Nanobody variants against a Capnocytophaga DUF4286 protein

A phenylalanine on a helix, next to a loop and a stretch of strand, marks this site on the DUF4286 domain-containing protein from Capnocytophaga. The binder is a nanobody. All structures and binding effects described here are computed, not measured.

Target sequence: MYIYNLTSVVSIEVQKQWLDWLKNEYALSIKNKGQIDEIRVFKILNLEKEHTYAIHHQTSSPQNLMSFIQEDIPKIQAECFRKFSDKVLMFGTELKEIEL

Starting nanobody: EVQLVESGGRLVRTGGSLRLSCAASGFTFSNYLMGWFRQAPGKEREVVAAIFRSDSLATHASFVKGRFTISRDNAKNTVYLQMNSLKPEDTAVYYCAAKNLFARSPREKLIYWGQGTQVTVSS

The predicted pose of the binder on its target:
Amino acid sequence: MYIYNLTSVVSIEVQKQWLDWLKNEYALSIKNKGQIDEIRVFKILNLEKEHTYAIHHQTSSPQNLMSFIQEDIPKIQAECFRKFSDKVLMFGTELKEIEL
Amino acid sequence: EVQLVESGGRLVRTGGSLRLSCAASGFTFSNYLMGWFRQAPGKEREVVAAIFRSDSLATHASFVKGRFTISRDNAKNTVYLQMNSLKPEDTAVYYCAAKNLFARSPREKLIYWGQGTQVTVSS
């Protein structure tokens, strides 16, 4: 199982609008392309001064993950920039599940 | 050190054209989302256009309505904003920005800003 984790630091003043965008536009547009099987959003706990979220984009295909990162992430980041300016900043890492 | 240097801002008349340039140094240019922002007096900074790697990955704000075109020259580490059919509402300081799309930790600087270039559109 492969995940692209996109961590998003979100200003309080846009947090509600940003979460609405994730629910109503972001998740649907990504799933409709069929490269990503599941999206999960987590709020990172114990960060008193920031509202930080982890967005997991999950797929069984490493090829689909790399295509998503190379082709879709730039468009997603540009759209986020257009809507929220520098009030949402993102960074990300690729993850591979390790069986225990 | 990351540096972004804008140039080309000046006074132009309504209906005129102008091309802004942003020379970038100190990073792998092709791994960054490059953008143009503007800030008019008393307003918040707003995105005008952004581009990643090539023109096919460009996006423009709806308020430019095809009047502005972002482009980039990866060999020269330069991004451009072609501005046509200028209106007095386009008067602002225009900023170049670089967003690190592949930052891997919160300790990395996620966005870099230029110092800006003034565009003034007269009636």

Numbering runs sequentially along each chain, not by an antibody scheme. The phenylalanine is target F81, initially met by binder F37, K99 and I111. Each round alters the nanobody, starting from the best design so far, and substitutions carry forward only where stated.

Problem 1. In CDR1, L33 rests against target Q77 and A78. What does L33→N do?

Solution. Predicted affinity decreases, and the variant cannot be placed reliably. A polar amide probably replaces leucine's packing on the helix poorly.

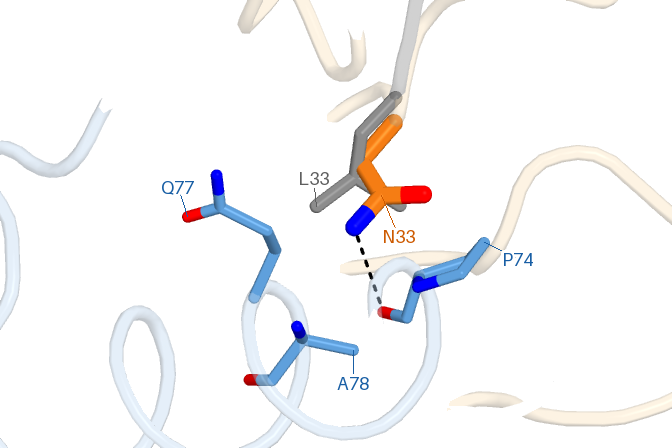
L33→N beside target P74, Q77 and A78, with the old side chain gray, the new one orange and target residues blue. The close-ups each come from a single predicted structure, whose polar contacts are dashed; the discussion ignores those that don't recur across predictions.

Problem 2. Binder F52 lies on target P74, while binder R53 and F102 graze target Q70 and I69, respectively. How does F52→Y/R53→F/F102→H fare?

Solution. The predicted effect is negative. No dependable pose emerges, and the loss cannot be assigned to any one of these CDR2 and CDR3 substitutions.

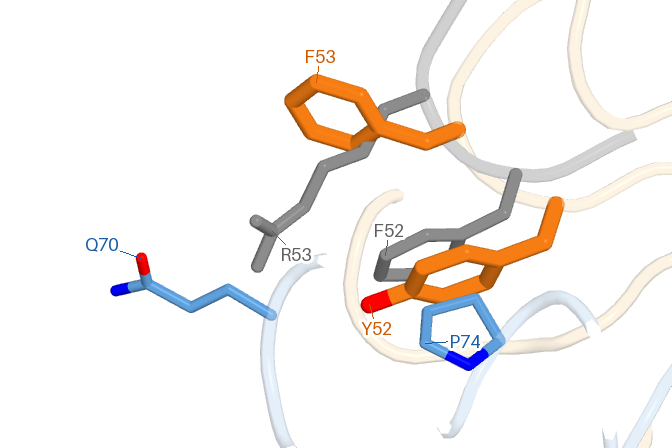
F52→Y/R53→F with target Q70 and P74.

Problem 3. In CDR3, A103 forms a backbone-to-backbone hydrogen bond with target G92. What follows from A103→G?

Solution. Predicted affinity decreases, leaving the pose uncertain. Glycine could make the same bond, but its flexibility or missing methyl group may loosen the pairing.

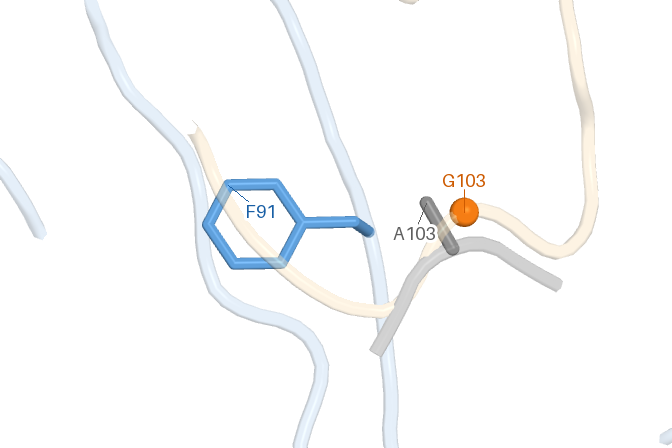
A103→G with target F91.

Problem 4. CDR3 residue I111 touches target F81, D86 and L89. What happens with I111→V?

Solution. Predicted affinity is essentially unchanged, so isoleucine stays. The shorter valine loses target L89, while binder W113 gains a hydrogen bond to target D86, perhaps compensating.

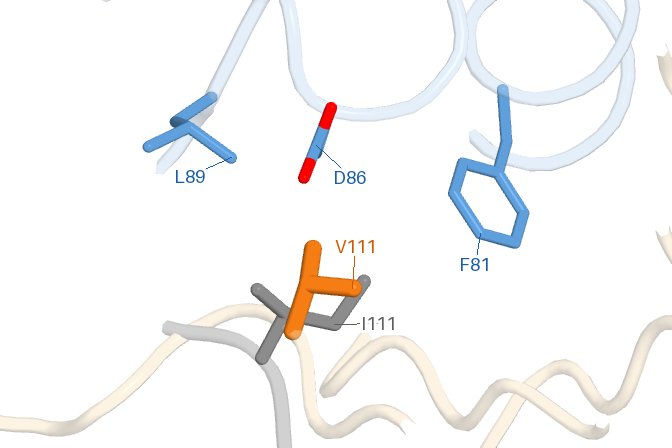
I111→V with target F81, D86 and L89.

Problem 5. CDR3 residue L101 sits against target P74 and Q77. What is the effect of L101→V?

Solution. Predicted affinity increases, and the substitution is kept. Valine retains both contacts and adds a hydrogen bond from its backbone to target Q77. Its shorter side chain may let the loop settle closer to the helix.

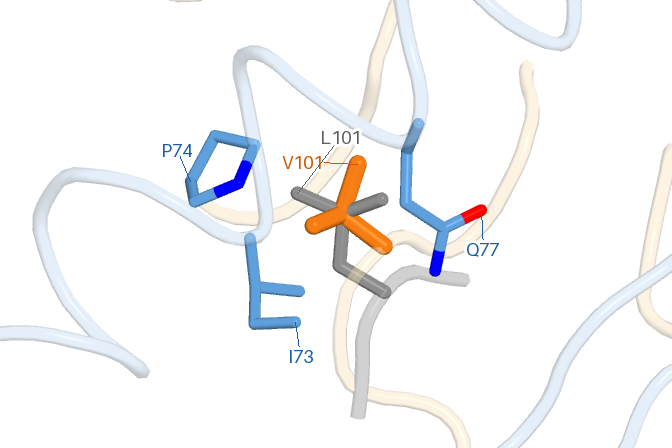
L101→V with target I73, P74 and Q77.

Problem 6. In CDR3, L110 covers target L89 and F91. How does L110→Q compare?

Solution. The predicted effect is strongly negative, with no trustworthy pose. Polar glutamine is probably a poor partner for these hydrophobic strand residues.

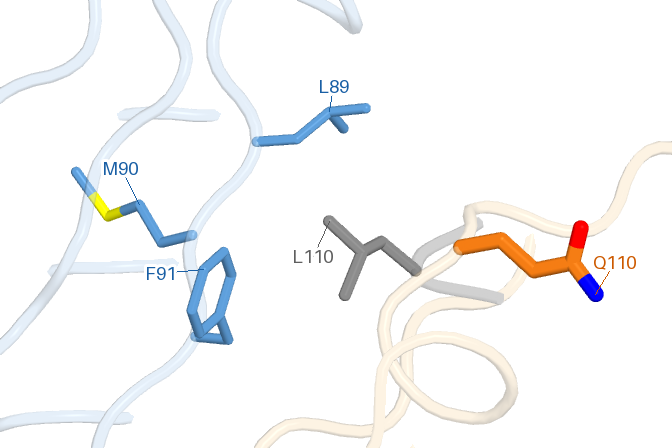
L110→Q, laid onto the earlier design's pose, with target L89, M90 and F91.

Problem 7. CDR3 residue R104 leans on target T93 and forms a salt bridge with target E94. What does R104→W do?

Solution. Predicted affinity decreases sharply, and the placement becomes unclear. Tryptophan is bulky and uncharged, so losing the salt bridge is a likely cause.

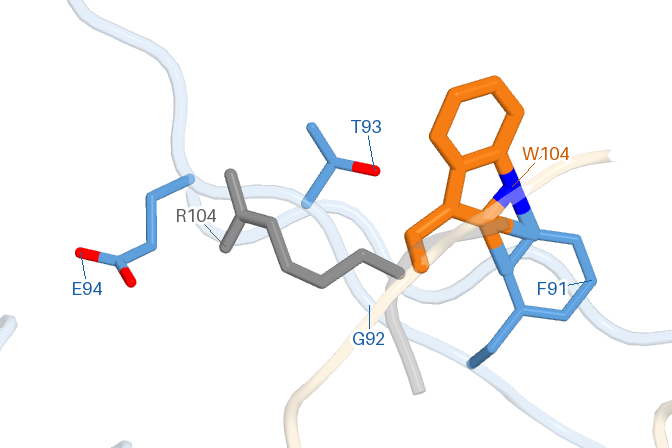
R104→W with target F91, G92, T93 and E94.

Problem 8. In CDR3, K99 hydrogen-bonds to target Q77 and lies along target F81. What comes of K99→Y?

Solution. The predicted effect is negative. Tyrosine keeps the bond, touches target L89 and bonds to the backbone of target M90, while binder T59 gains contact with target R82. However, position 99 leaves target F81 and binder I111 leaves target L89, losses that may outweigh the gains.

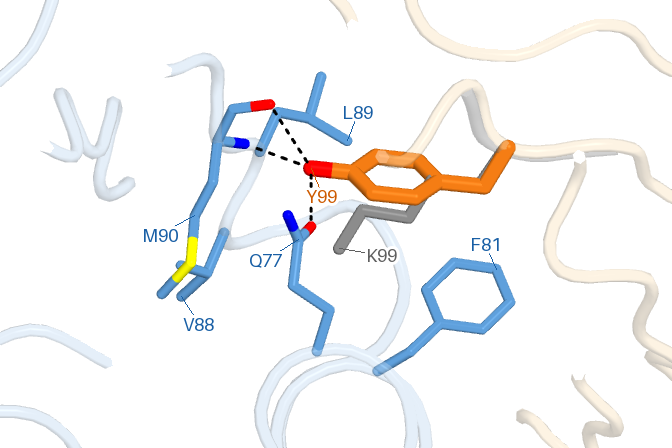
K99→Y with target Q77, F81, V88, L89 and M90.

Problem 9. CDR3 residue S105 only brushes target F91. What happens with S105→I?

Solution. A large decrease in predicted affinity follows, without a reliable pose. Serine's faint contact does not explain this; the loop may not accommodate a branched side chain.

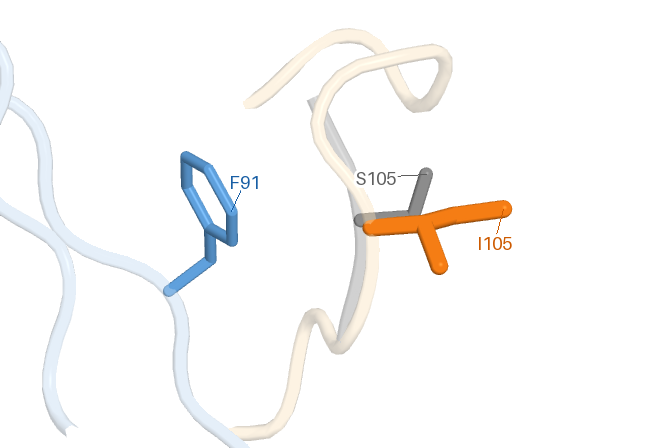
S105→I with target F91.

Problem 10. In CDR2, L57 touches target K75, and T59 skims target A78 and R82. Binder I111 now meets target F81 and L89. How does L57→F/T59→S/I111→F fare?

Solution. The predicted effect is positive, and all three carry forward. Binder F57 only grazes target P74, S59 contacts and hydrogen-bonds to target R82, and F111 spans target F81, S85, D86 and L89. Binder A50 and A97 gain contact with target F81, and binder W113 with target S85, although binder E44 loses its salt bridge to target K87. This round alone cannot divide the credit.

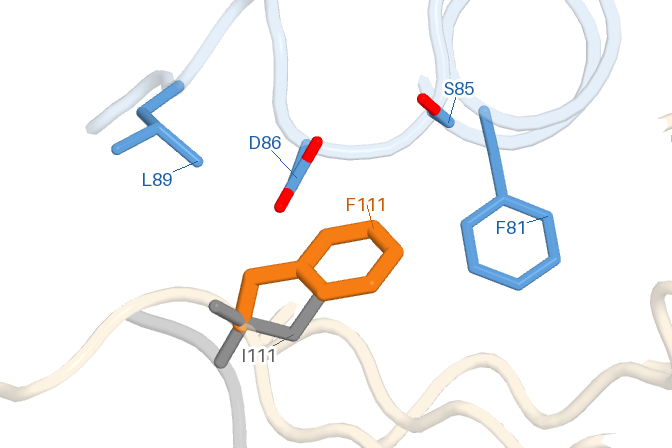
I111→F with target F81, S85, D86 and L89.

Problem 11. Binder S59 touches and hydrogen-bonds to target R82. What does the reversal S59→T do?

Solution. The predicted effect is neutral, and serine stays. Threonine keeps the packing without the bond, suggesting that the bond adds little.

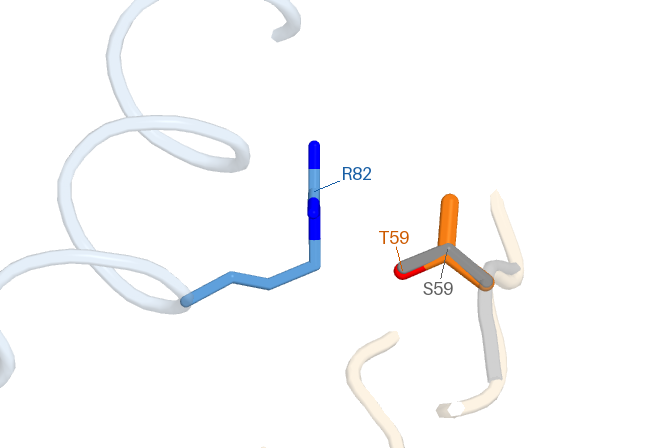
S59→T with target R82.

Problem 12. Binder F111 contacts target F81, S85, D86 and L89. What does the reversal F111→I do?

Solution. Predicted affinity decreases greatly. Isoleucine misses target S85, binder A50 leaves target F81, and binder W113 loses its contact with target S85 and bond to target D86. Binder E44 regains its bridge to target K87 but approaches the like-charged target E13. This points to F111 as the main contributor in round 10, probably because its ring fills the space better.

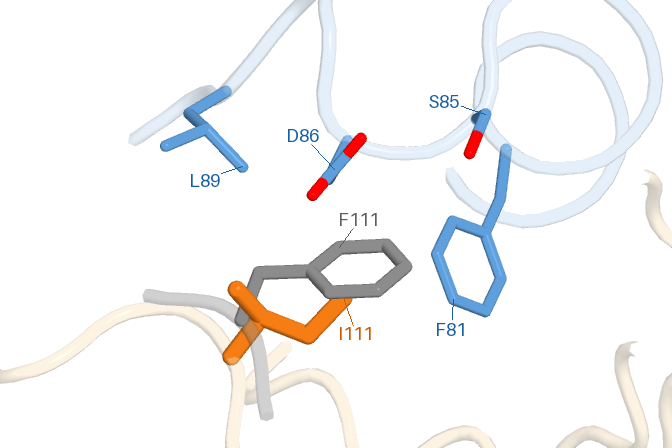
F111→I with target F81, S85, D86 and L89.

Problem 13. Binder S105 has only glancing contact with target F91. How does S105→G compare?

Solution. The predicted effect is strongly negative, and the pose is unresolved. Since both glycine and isoleucine do badly, crowding alone is no explanation. Serine may help hold the shape of CDR3.

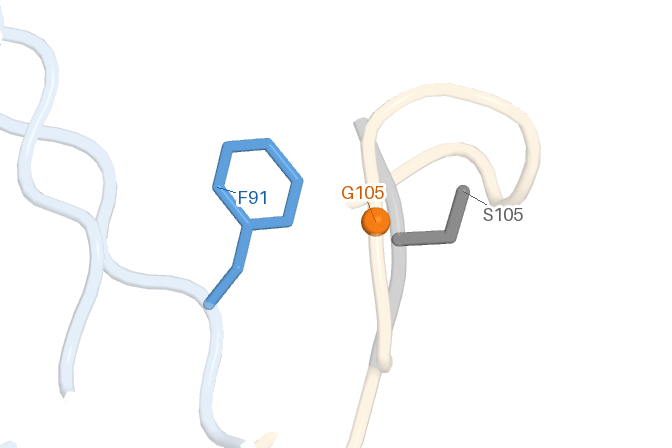
S105→G with target F91.

Problem 14. CDR3 residue K109 makes no lasting contact with the target. What follows from K109→N?

Solution. Predicted affinity increases, and asparagine joins the best design so far. It hydrogen-bonds to the backbone of target L89 and M90 and nestles against both, plus target F91. Binder K99 trades its bond to target Q77 for one to the target M90 backbone and touches target L89, which binder L110 releases. A short amide seems well suited to the strand's exposed backbone groups.

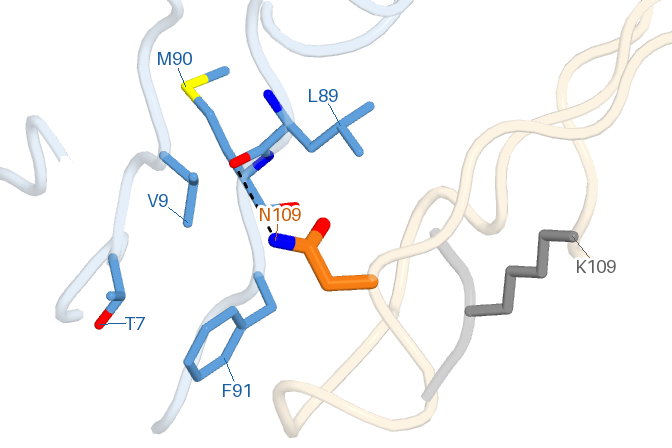
K109→N, with the old binder laid onto the new pose, beside target T7, V9, L89, M90 and F91.

Problem 15. In CDR1, G35 scarcely reaches target F81. Binder S105 brushes target F91, and binder F111 covers target F81, S85, D86 and L89. What does G35→L/S105→F/F111→H do?

Solution. Predicted affinity decreases steeply, with no dependable placement. Added bulk at 35 or 105, or a more polar ring at 111, could each contribute.

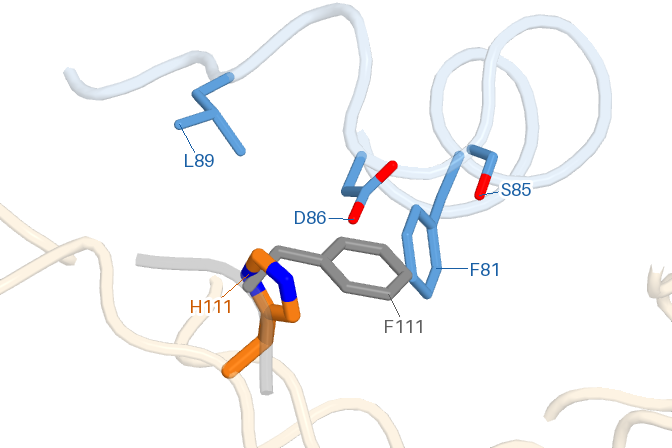
F111→H with target F81, S85, D86 and L89.

Problem 16. Binder L33 now touches target A78 and F81, binder V101 meets target P74 and Q77, and binder A103 rests on target F91 while bonding to target G92. How does L33→F/V101→I/A103→L fare?

Solution. The predicted effect is strongly negative, and the new contacts are uncertain. All three side chains grow, so crowding is plausible, though none can be singled out.

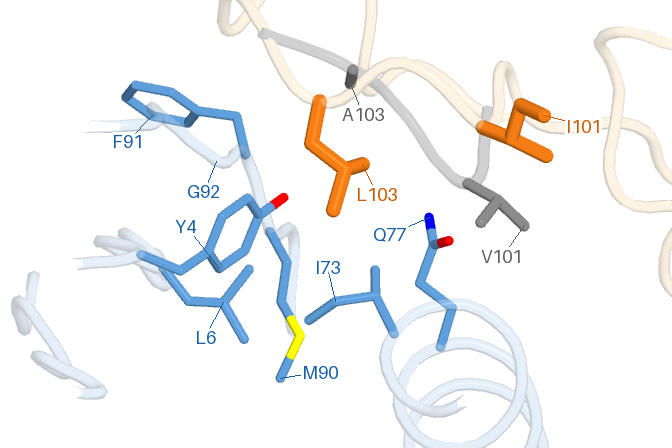
V101→I/A103→L with target Y4, L6, I73, Q77, M90, F91 and G92.

Problem 17. Binder R104 pairs with the negative charge of target E94. What happens with R104→N?

Solution. Predicted affinity decreases markedly, and no clear pose results. Small asparagine and large tryptophan both lack arginine's charge, which supports a role for the salt bridge.

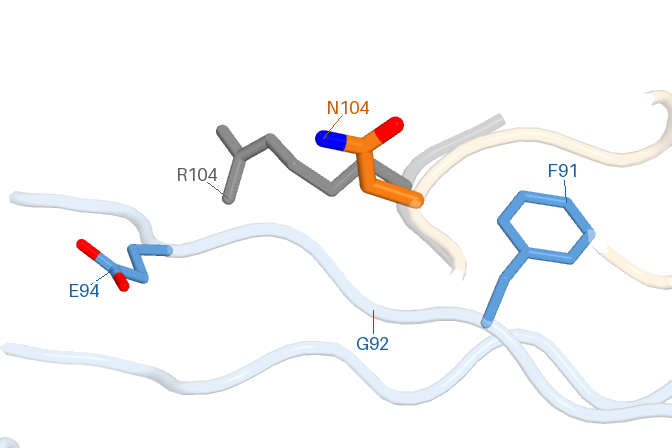
R104→N with target F91, G92 and E94.

Problem 18. Binder S59 still touches and hydrogen-bonds to target R82. With binder N109 present, what does S59→T do?

Solution. Predicted affinity holds about level, so serine remains. Threonine again keeps the packing and loses the bond, while binder F102 gains contact with target I69. Either small hydroxyl side chain appears adequate.

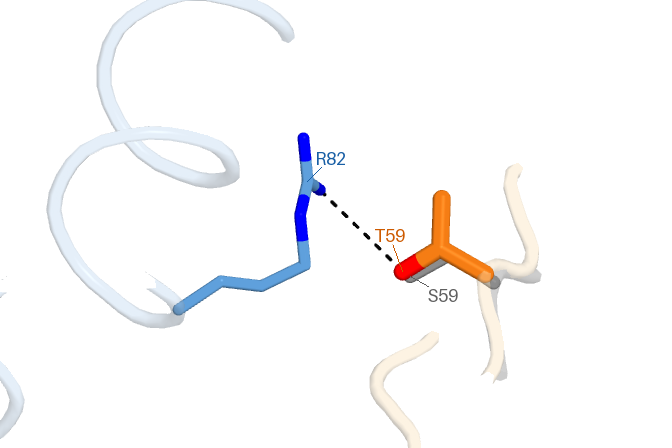
S59→T beside target R82.

The best design overall carries L57→F/T59→S/L101→V/K109→N/I111→F. Its predicted affinity is far above that of the start, and its interface is modelled with confidence.

Final nanobody: EVQLVESGGRLVRTGGSLRLSCAASGFTFSNYLMGWFRQAPGKEREVVAAIFRSDSFASHASFVKGRFTISRDNAKNTVYLQMNSLKPEDTAVYYCAAKNVFARSPRENLFYWGQGTQVTVSS

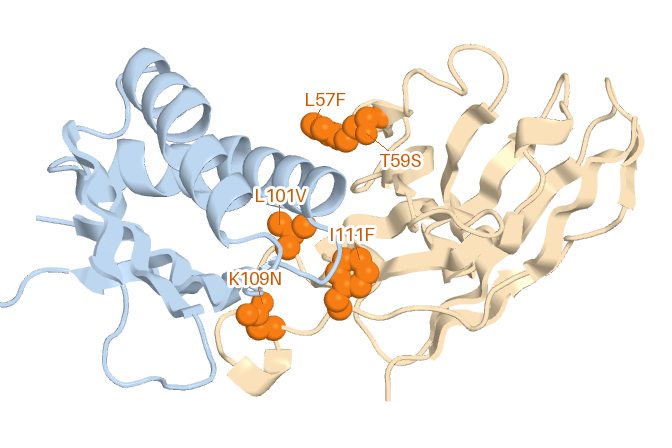
The whole final complex, with the target pale blue, the binder pale orange and side chains that differ from the start as orange spheres.

The predictions favor a binder that surrounds target F81 with nonpolar packing: phenylalanine at 111, supported by binder L33, F37, A50, A97 and the long side chain of K99. Against target P74 and Q77, they favor compact valine at 101. Along the target strand, they favor asparagine at 109 for backbone hydrogen bonds, alanine at 103 opposite target G92, and arginine at 104 for target E94.

Serine or threonine suits binder position 59, whereas 105 is best left as serine despite its slight contact. The predictions argue against polar amides at 33 and 110, tyrosine at 99, glycine at 103, uncharged residues at 104, and enlarging 33, 101 and 103 together.